# Nanobody substitutions against a TonB family protein

The site on this TonB family protein from Phenylobacterium sp. posed a problem of mixed chemistry. Its helices and loops set tyrosine, leucine, alanine and proline beside serines and charged side chains. A binder had to cover the apolar surface without stranding polar groups that would otherwise be in water. All structures and binding effects here were computed, not measured.

Target sequence: MDLIAASLLLQAATASLPGEVAEARWKRVPSAYERALAYPSQASKTRTAGQATLKCKINDIGAPAHCSVHSEAPAGYGFGKALMSLRSKMRFHAPKAGEDPWVLIAVRFDPDPRKALLIH

Starting nanobody (VHH): EVQLQASGGGLVQAGGSLRLSCAASRSIDDFVNMGWYRQAPGKQRELVASIFRNGLLYYPDSVKGRFAISRDNAENTVYLQMNSLKPEDTAVYYCNTHESINTEFWGQGTQVTVSS

Here is the predicted structure of the unmutated complex.
Amino acid sequence: MDLIAASLLLQAATASLPGEVAEARWKRVPSAYERALAYPSQASKTRTAGQATLKCKINDIGAPAHCSVHSEAPAGYGFGKALMSLRSKMRFHAPKAGEDPWVLIAVRFDPDPRKALLIH
Amino acid sequence: EVQLQASGGGLVQAGGSLRLSCAASRSIDDFVNMGWYRQAPGKQRELVASIFRNGLLYYPDSVKGRFAISRDNAENTVYLQMNSLKPEDTAVYYCNTHESINTEFWGQGTQVTVSS
């Protein structure tokens, strides 16, 4: 079973495309300002929108740990690396006993200034 | 390494205006953003304005409509126009810049004092 299917098993709280952060139990979402700071330079220059998904284990304080880039699109702009750089700005509710602590975290990067100000 | 020099602070009456300048030692086109922060005694440093390379402007609600950030790429300088100043705006103002979310540089502070 691939990671997209595992995200679906985490119910409707898991964000998918387009543009929303994963719905599973966010406690702190990176701000629009923080997302703007992380925007890949090459994509910013060309005003290219993108997205990335991380697979992370949520620890007992709600921080994402052991993260890897699950996917990114379009390739070659560094959206996966950008999302990795935002890990310290993310918090989730800690997993309950017996709950699968692994989640998919999906974020859309939008060059539109008004959308860049929205926290979701 | 980047040098940032902030200037233009001073004493002003409530309702007055000031313009702060921040000159960078290298091209400001190389940075993700440039911004202004302030810190009053006993308080945390807070963002008051930022301008991003792609033109995005960012202001917290406390200064929105009163403060305006702008840049002059030819002079490698960023400005903060502060209007309708209030005693609550009294702080040391710092300019900063980011090469990335995790790499930033700070200028020396400039004091702004707003008397009632």

Numbering is sequential along each chain and follows no antibody scheme. Substitutions were always in the binder, and each candidate was built from and compared with the best design so far.

## Candidate 1

Phe52 went to Tyr and Tyr58 to Pro, both in CDR2. Phe52 had rested on the target's Tyr33, Ala36 and Leu37, and Tyr58 on its Tyr33 and Leu117. The candidate was a poorer predicted binder and was set aside. It had no reliable modelled placement. A hydroxyl on apolar surface, or proline's constraint on the backbone, could have been responsible.

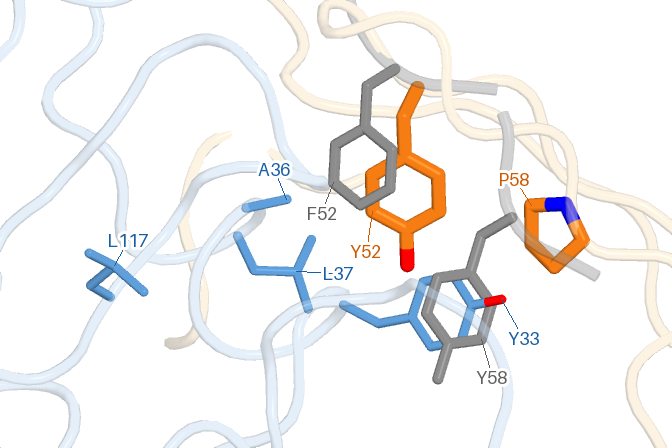
Phe52 to Tyr and Tyr58 to Pro near target Tyr33, Ala36, Leu37 and Leu117, with old side chains gray, new ones orange and target residues blue. Dashes in these pictures mark polar contacts in a single prediction; the text follows the consensus of the predictions, so the two can differ.

## Candidate 2

Leu56 to Phe in CDR2 was paired with His98 to Ser in CDR3. The leucine had touched target Pro113 and Leu117, and the histidine target Leu37. The pair gave a predicted loss and was dropped. No dependable complex emerged. Serine may have left Leu37 uncovered, but the two effects could not be separated.

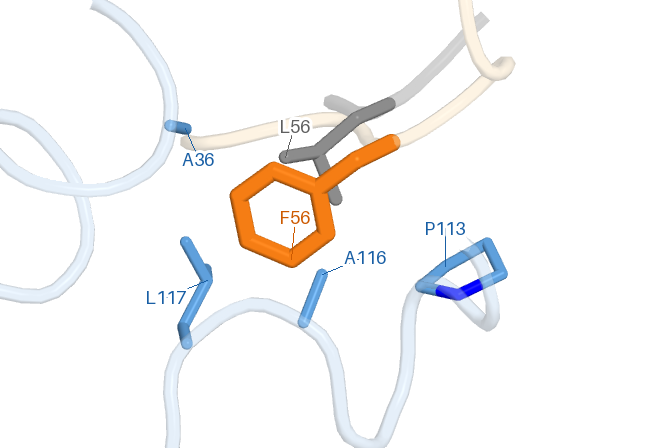
Leu56 to Phe beside target Pro113, Ala116 and Leu117.

## Candidate 3

Asn33 in CDR1, hydrogen-bonded to target Tyr33, became Thr, and Leu56, against target Pro113 and Leu117, also became Thr. This candidate underperformed in silico and was not kept. Its position on the target was uncertain. Threonine might have fallen short of the hydrogen bond at 33, and it offered less apolar surface at 56.

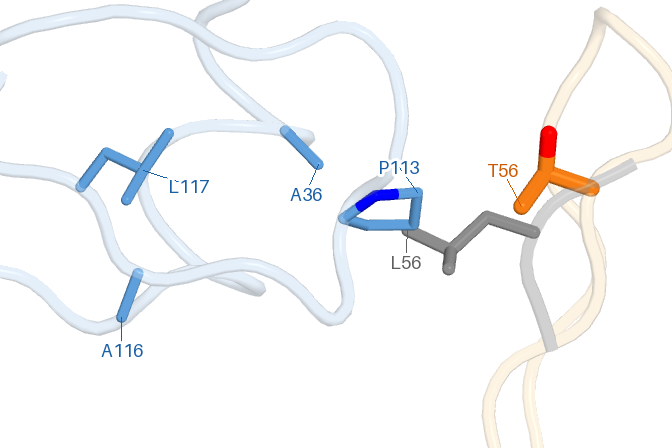
Leu56 to Thr near target Pro113 and Leu117.

## Candidate 4

Arg53 to Val in CDR2 came with His98 to Gly. The arginine had hydrogen-bonded to target Ser41, while the histidine lay against target Leu37. The substitutions were expected to hurt and were discarded. The binding geometry was unresolved, though valine has no polar group to offer a serine and glycine no side chain to cover a leucine.

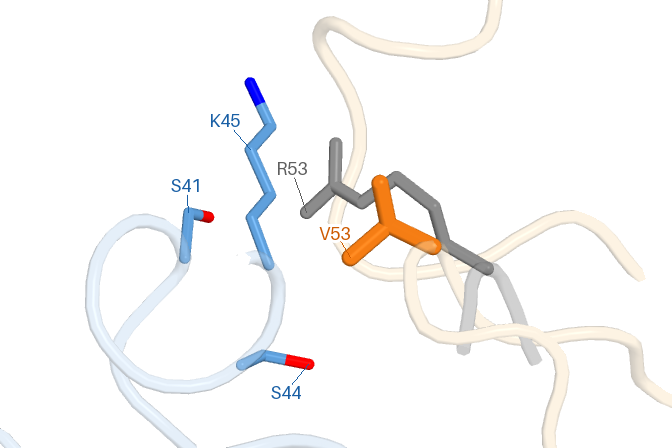
Arg53 to Val near target Ser41, Ser44 and Lys45.

## Candidate 5

Tyr58, which met target Tyr33 and Leu117, was changed to Leu, and His98, on target Leu37, to Phe. A predicted loss followed, with no trustworthy complex, and the start was retained. Both replacements were hydrophobic, so apolar character alone seemed insufficient. A flat ring at 58 or histidine's polarity at 98 may have mattered.

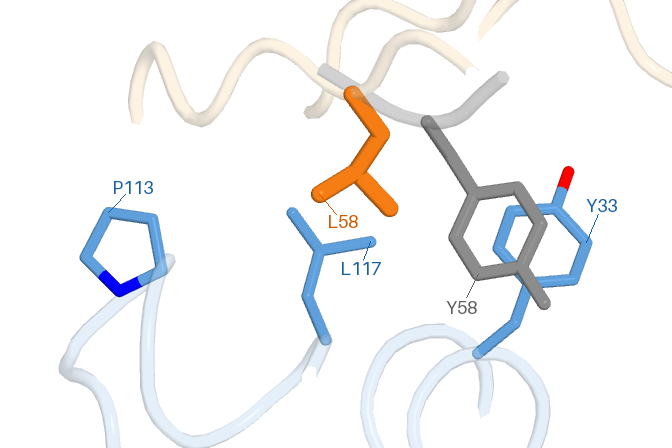
Tyr58 to Leu near target Tyr33, Pro113 and Leu117.

## Candidate 6

Leu56 went to Tyr, and Ser100 in CDR3 to Ile. Leu56 had leaned on target Pro113 and Leu117, whereas Ser100 only grazed target Leu37. The result was a poorer predicted binder, which was not pursued. With no settled placement, the cause stayed open: a poorly accommodated hydroxyl at 56 and crowding at 100 were both possible.

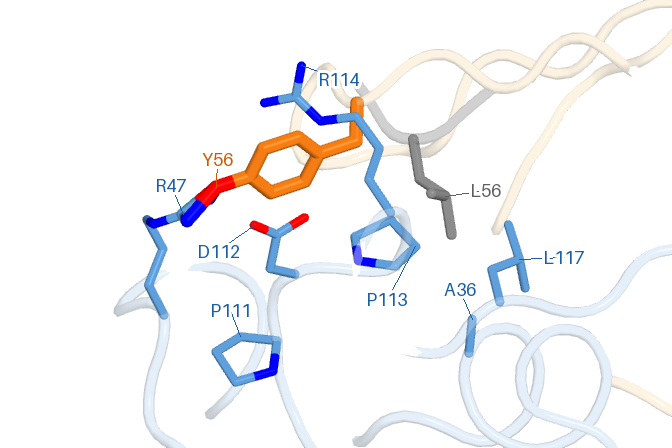
Leu56 to Tyr near target Pro111, Asp112, Pro113 and Leu117.

## Candidate 7

Ser50 to Glu in CDR2 accompanied Ile101 to Gly in CDR3. Ser50 had sat against target Tyr33, and Ile101 had spanned target Glu34, Leu37, Ser85 and Lys89. In silico the candidate underperformed, and it was dropped. It could not be positioned reliably. Glycine removed a broad apolar contact and glutamate brought charge to a packed position, either of which could have been costly.

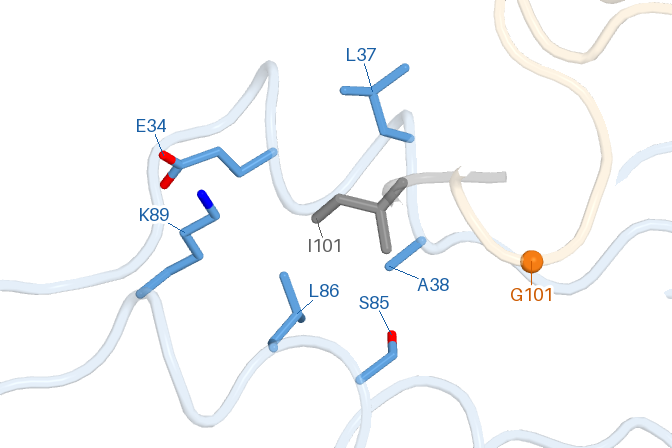
Ile101 to Gly, laid onto the earlier design's pose, near target Glu34, Leu37, Ser85 and Lys89.

## Candidate 8

Asn33 became Ser and Tyr58 became Asp. Both had engaged target Tyr33, the first by a hydrogen bond and the second by packing that extended to target Leu117. These changes were expected to hurt, so the start remained the best design so far. No clear binding mode appeared. Serine may have been too short, and aspartate would be costly to strip of water against apolar neighbours.

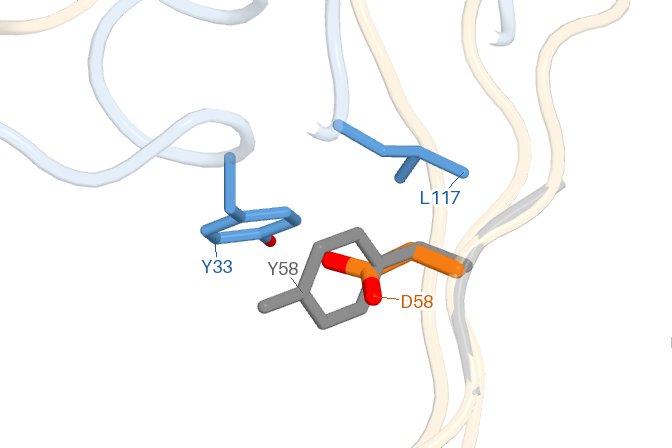
Tyr58 to Asp, laid onto the earlier design's pose, near target Tyr33 and Leu117.

## Candidate 9

Asn54 went to Ser and Tyr58 to Phe, both in CDR2. Asn54 had brushed target Ser44, Arg47 and Pro111, and Tyr58 had lain on target Tyr33 and Leu117. This was a far better predicted binder, and both substitutions were carried forward.

Phe58 now covered target Ala32, Tyr33 and Ala36, while Ser54 only skimmed target Ser44. The binder's Arg53 lost its hydrogen bond to target Ser41. Removing the hydroxyl plausibly let the ring settle onto the helix's small apolar side chains, although Ser54 may have shared the credit.

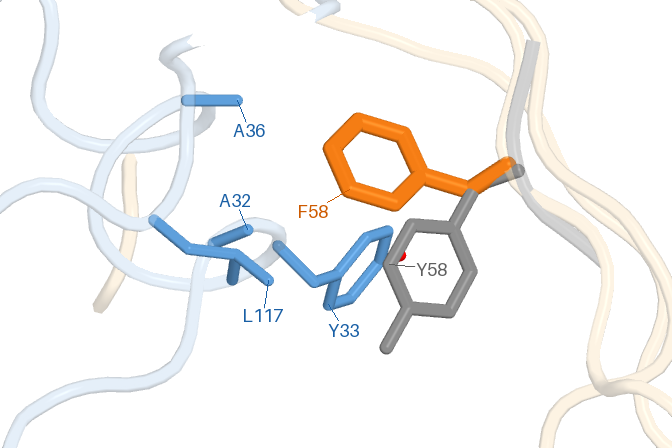
Tyr58 to Phe near target Ala32, Tyr33, Ala36 and Leu117.

## Candidate 10

Asn33 to Leu was combined with Ile101 to Asn. Asn33 had hydrogen-bonded to target Tyr33, and Ile101 had nestled among target Glu34, Leu37, Ser85, Leu86 and Lys89. The predicted loss was large, and neither was kept. The complex was poorly defined. Exchanging polar and apolar character probably mismatched one or both positions.

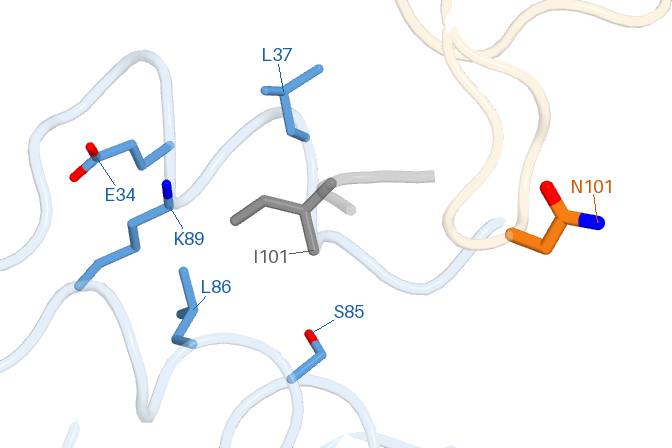
Ile101 to Asn, laid onto the earlier design's pose, near target Glu34, Leu37, Ser85, Leu86 and Lys89.

## Candidate 11

Phe58, on target Ala32, Tyr33 and Ala36, went to Trp. Asn102 in CDR3, in marginal contact with target Ser85 and Ser88, went to Gly. The candidate underperformed badly in silico and was set aside. It found no convincing placement. The indole may have been too bulky, or glycine may have loosened CDR3 next to Ile101.

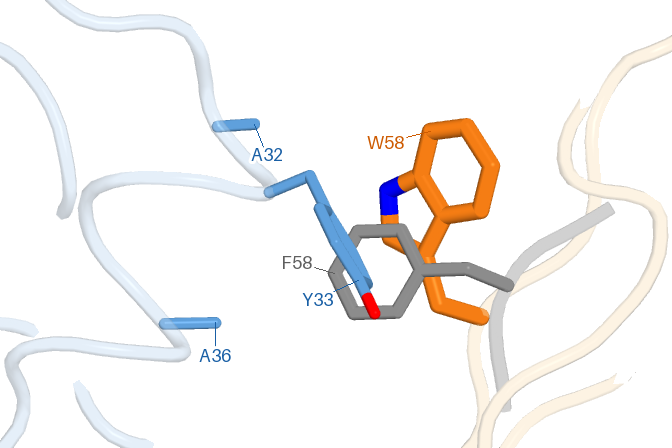
Phe58 to Trp near target Ala32, Tyr33 and Ala36.

## Candidate 12

Phe31 in CDR1 became Tyr, and Arg53 became Asn. Phe31 had made no consistent target contact, and Arg53 by now only grazed target Ser41. The pair brought a predicted gain and entered the best design so far.

Neither new side chain touched the target consistently, so contacts did not explain the result. Removing a long, flexible cation from the vicinity of target Lys45 was one possible benefit, but neither substitution was tested alone.

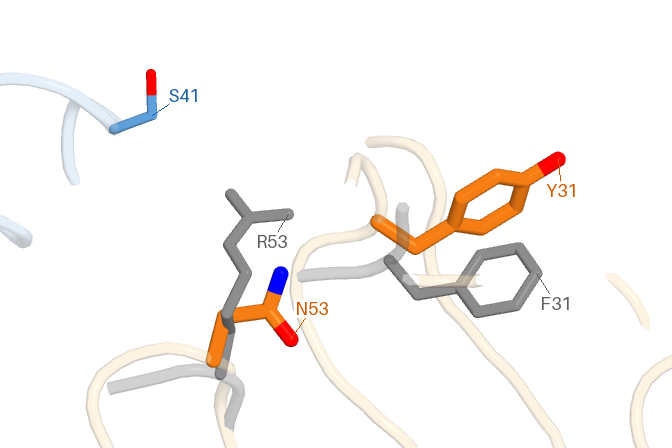
Arg53 to Asn and Phe31 to Tyr, shown with target Ser41.

## Candidate 13

Val32 in CDR1 went to Leu, and Leu56 to Phe. Val32 had touched target Leu37, and Leu56 target Pro113. The candidate outperformed the best design so far in silico and replaced it.

Leu32 reached target Ser41 as well as Leu37, and Phe56 spread across target Pro111, Asp112 and Pro113. The binder's Ser50 gained a hydrogen bond to target Tyr33, and its Asn53 bonded to the backbone and side chain of target Ser41. Ile101 lost contact with target Leu86. The larger side chains probably filled the interface better, and proline rings suit an aromatic face. Phe56 had also appeared in candidate 2, so that predicted loss may have reflected Ser98 or the different surrounding residues.

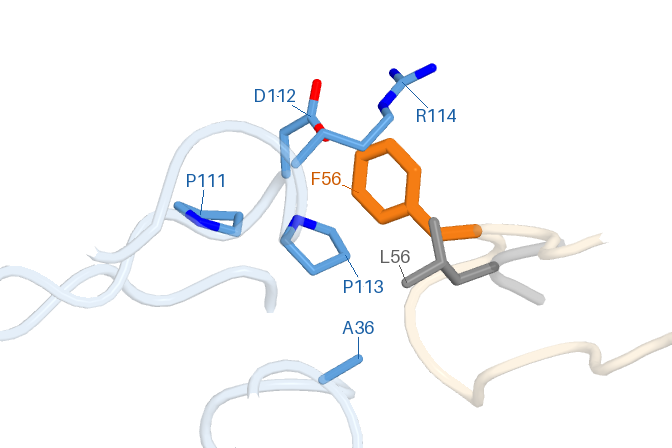
Leu56 to Phe near target Pro111, Asp112 and Pro113.

## Candidate 14

Gly55 to Leu in CDR2 came with Glu99 to Asp in CDR3. Gly55 had lightly touched target Arg47, and Glu99 had no lasting target contact. This was a much poorer predicted binder and was discarded. No reliable complex was obtained. Glycine allows backbone angles that other residues resist, so leucine may have distorted the CDR2 turn, though Asp99 could not be excluded.

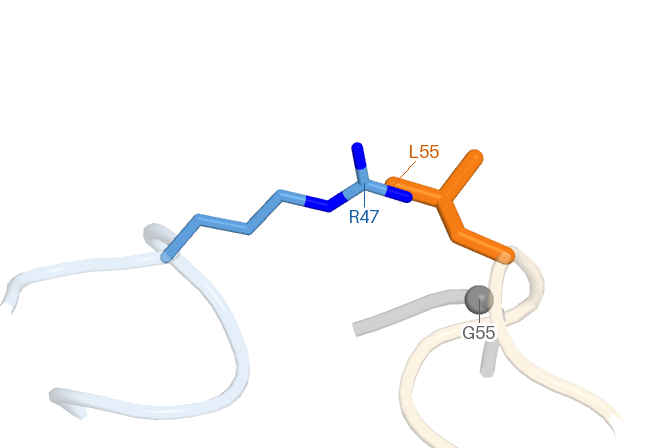
Gly55 to Leu, laid onto the earlier design's pose, near target Arg47.

## Candidate 15

Asn53 and Phe56 each became Tyr. Asn53 had lain against target Ser44 and Lys45, hydrogen-bonding to the backbone of Ser41 and Lys45 and to the side chains of Ser41 and Ser44. Phe56 had covered target Pro111, Asp112 and Pro113. The substitutions were expected to hurt greatly and were not adopted. The placement became uncertain. A bulky ring probably could not reproduce the amide's hydrogen bonds, and the hydroxyl at 56 may have added a penalty.

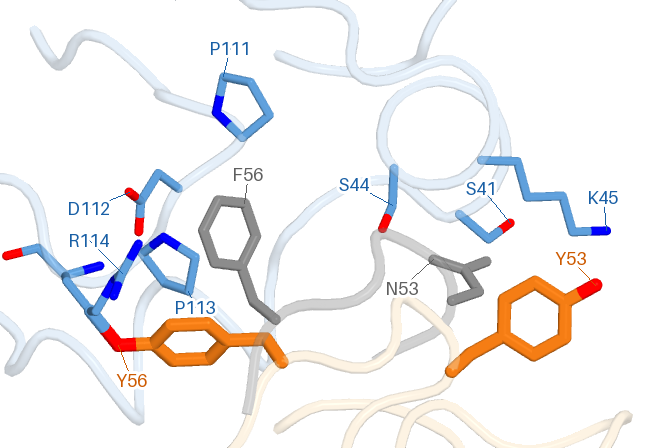
Asn53 to Tyr and Phe56 to Tyr near target Ser41, Ser44, Lys45, Pro111 and Pro113.

## Candidate 16

Asp30 in CDR1, just within reach of target Ser41, went to Lys. Gly55, at the edge of target Arg47, went to Ala. A large predicted loss resulted, and the pair was dropped. The binding mode was unresolved. As in candidate 14, a side chain at 55 may have strained the turn, but adding positive charge opposite a site bearing lysine and arginine was also suspect.

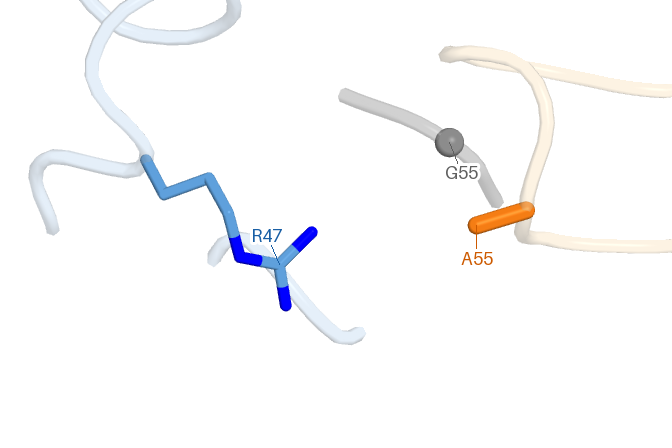
Gly55 to Ala near target Arg47.

## Candidate 17

Ser54 became Gln and Phe56 became Arg. The backbone of Ser54 had hydrogen-bonded to target Arg47, and Phe56 had rested on target Pro111, Asp112 and Pro113. The candidate underperformed by a wide margin in silico and was not kept.

The binder shifted. Gln54 lay against target Ser41 and Lys45, while Arg56 hydrogen-bonded to target Ser44 and the backbone of Pro111. Binder Asn33 gained contact with target Leu37, and Asn102 a hydrogen bond to target Ser88. However, Leu32 left target Ser41, Ser50 lost its bond to target Tyr33, and Asn53 lost its bond to the Ser41 backbone. The new contacts apparently did not repay these losses and the removal of the aromatic ring.

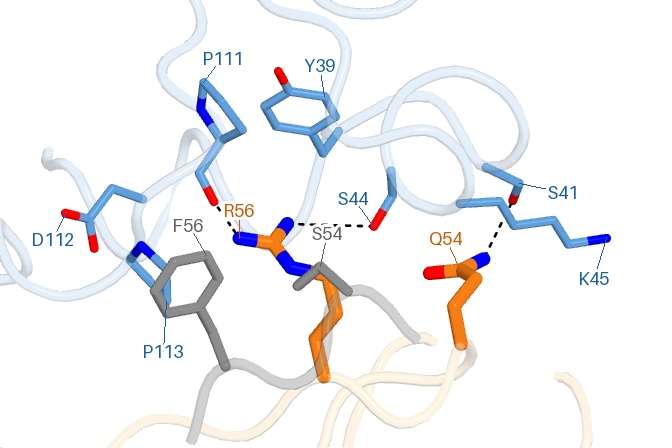
Ser54 to Gln and Phe56 to Arg near target Ser41, Ser44, Lys45, Pro111 and Pro113.

## The resulting design

Candidate 13 was the best overall, carrying Tyr31, Leu32, Asn53, Ser54, Phe56 and Phe58. It was a far better predicted binder than the start, with a moderately confident modelled interface.

Final sequence: EVQLQASGGGLVQAGGSLRLSCAASRSIDDYLNMGWYRQAPGKQRELVASIFNSGFLFYPDSVKGRFAISRDNAENTVYLQMNSLKPEDTAVYYCNTHESINTEFWGQGTQVTVSS

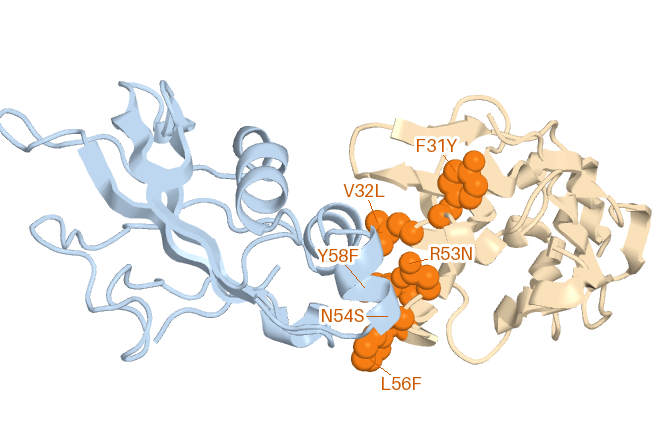
The whole final complex, with the target pale blue, the binder pale orange and side chains that differ from the start as orange spheres.

## What the predictions favored

The interface centred on the target's helical Tyr33 and Leu37. Tyr33 was enclosed by the binder's Phe52, Phe58 and framework Leu47, and hydrogen-bonded by its Asn33, Ser50 and framework Tyr37. Target Leu37 was covered by Leu32, Phe52, His98 and Ile101, the last also forming a backbone hydrogen bond with it.

The predictions favored phenylalanine at binder positions 52 and 58 for the apolar helix face, and at 56 for the target's Pro111 to Pro113 stretch, along with aliphatic side chains at 32 and 101. Facing target Ser41, Ser44, Lys45 and Arg47, they favored compact residues: asparagine at 53, serine at 54 and glycine at 55.

They argued against replacing Asn33, His98 or Gly55, making 101 small or polar, adding bulk at 53 or 54, and putting hydroxyls or charges on the phenylalanine positions. Because every substitution came in a pair, these preferences remained inferences about individual positions.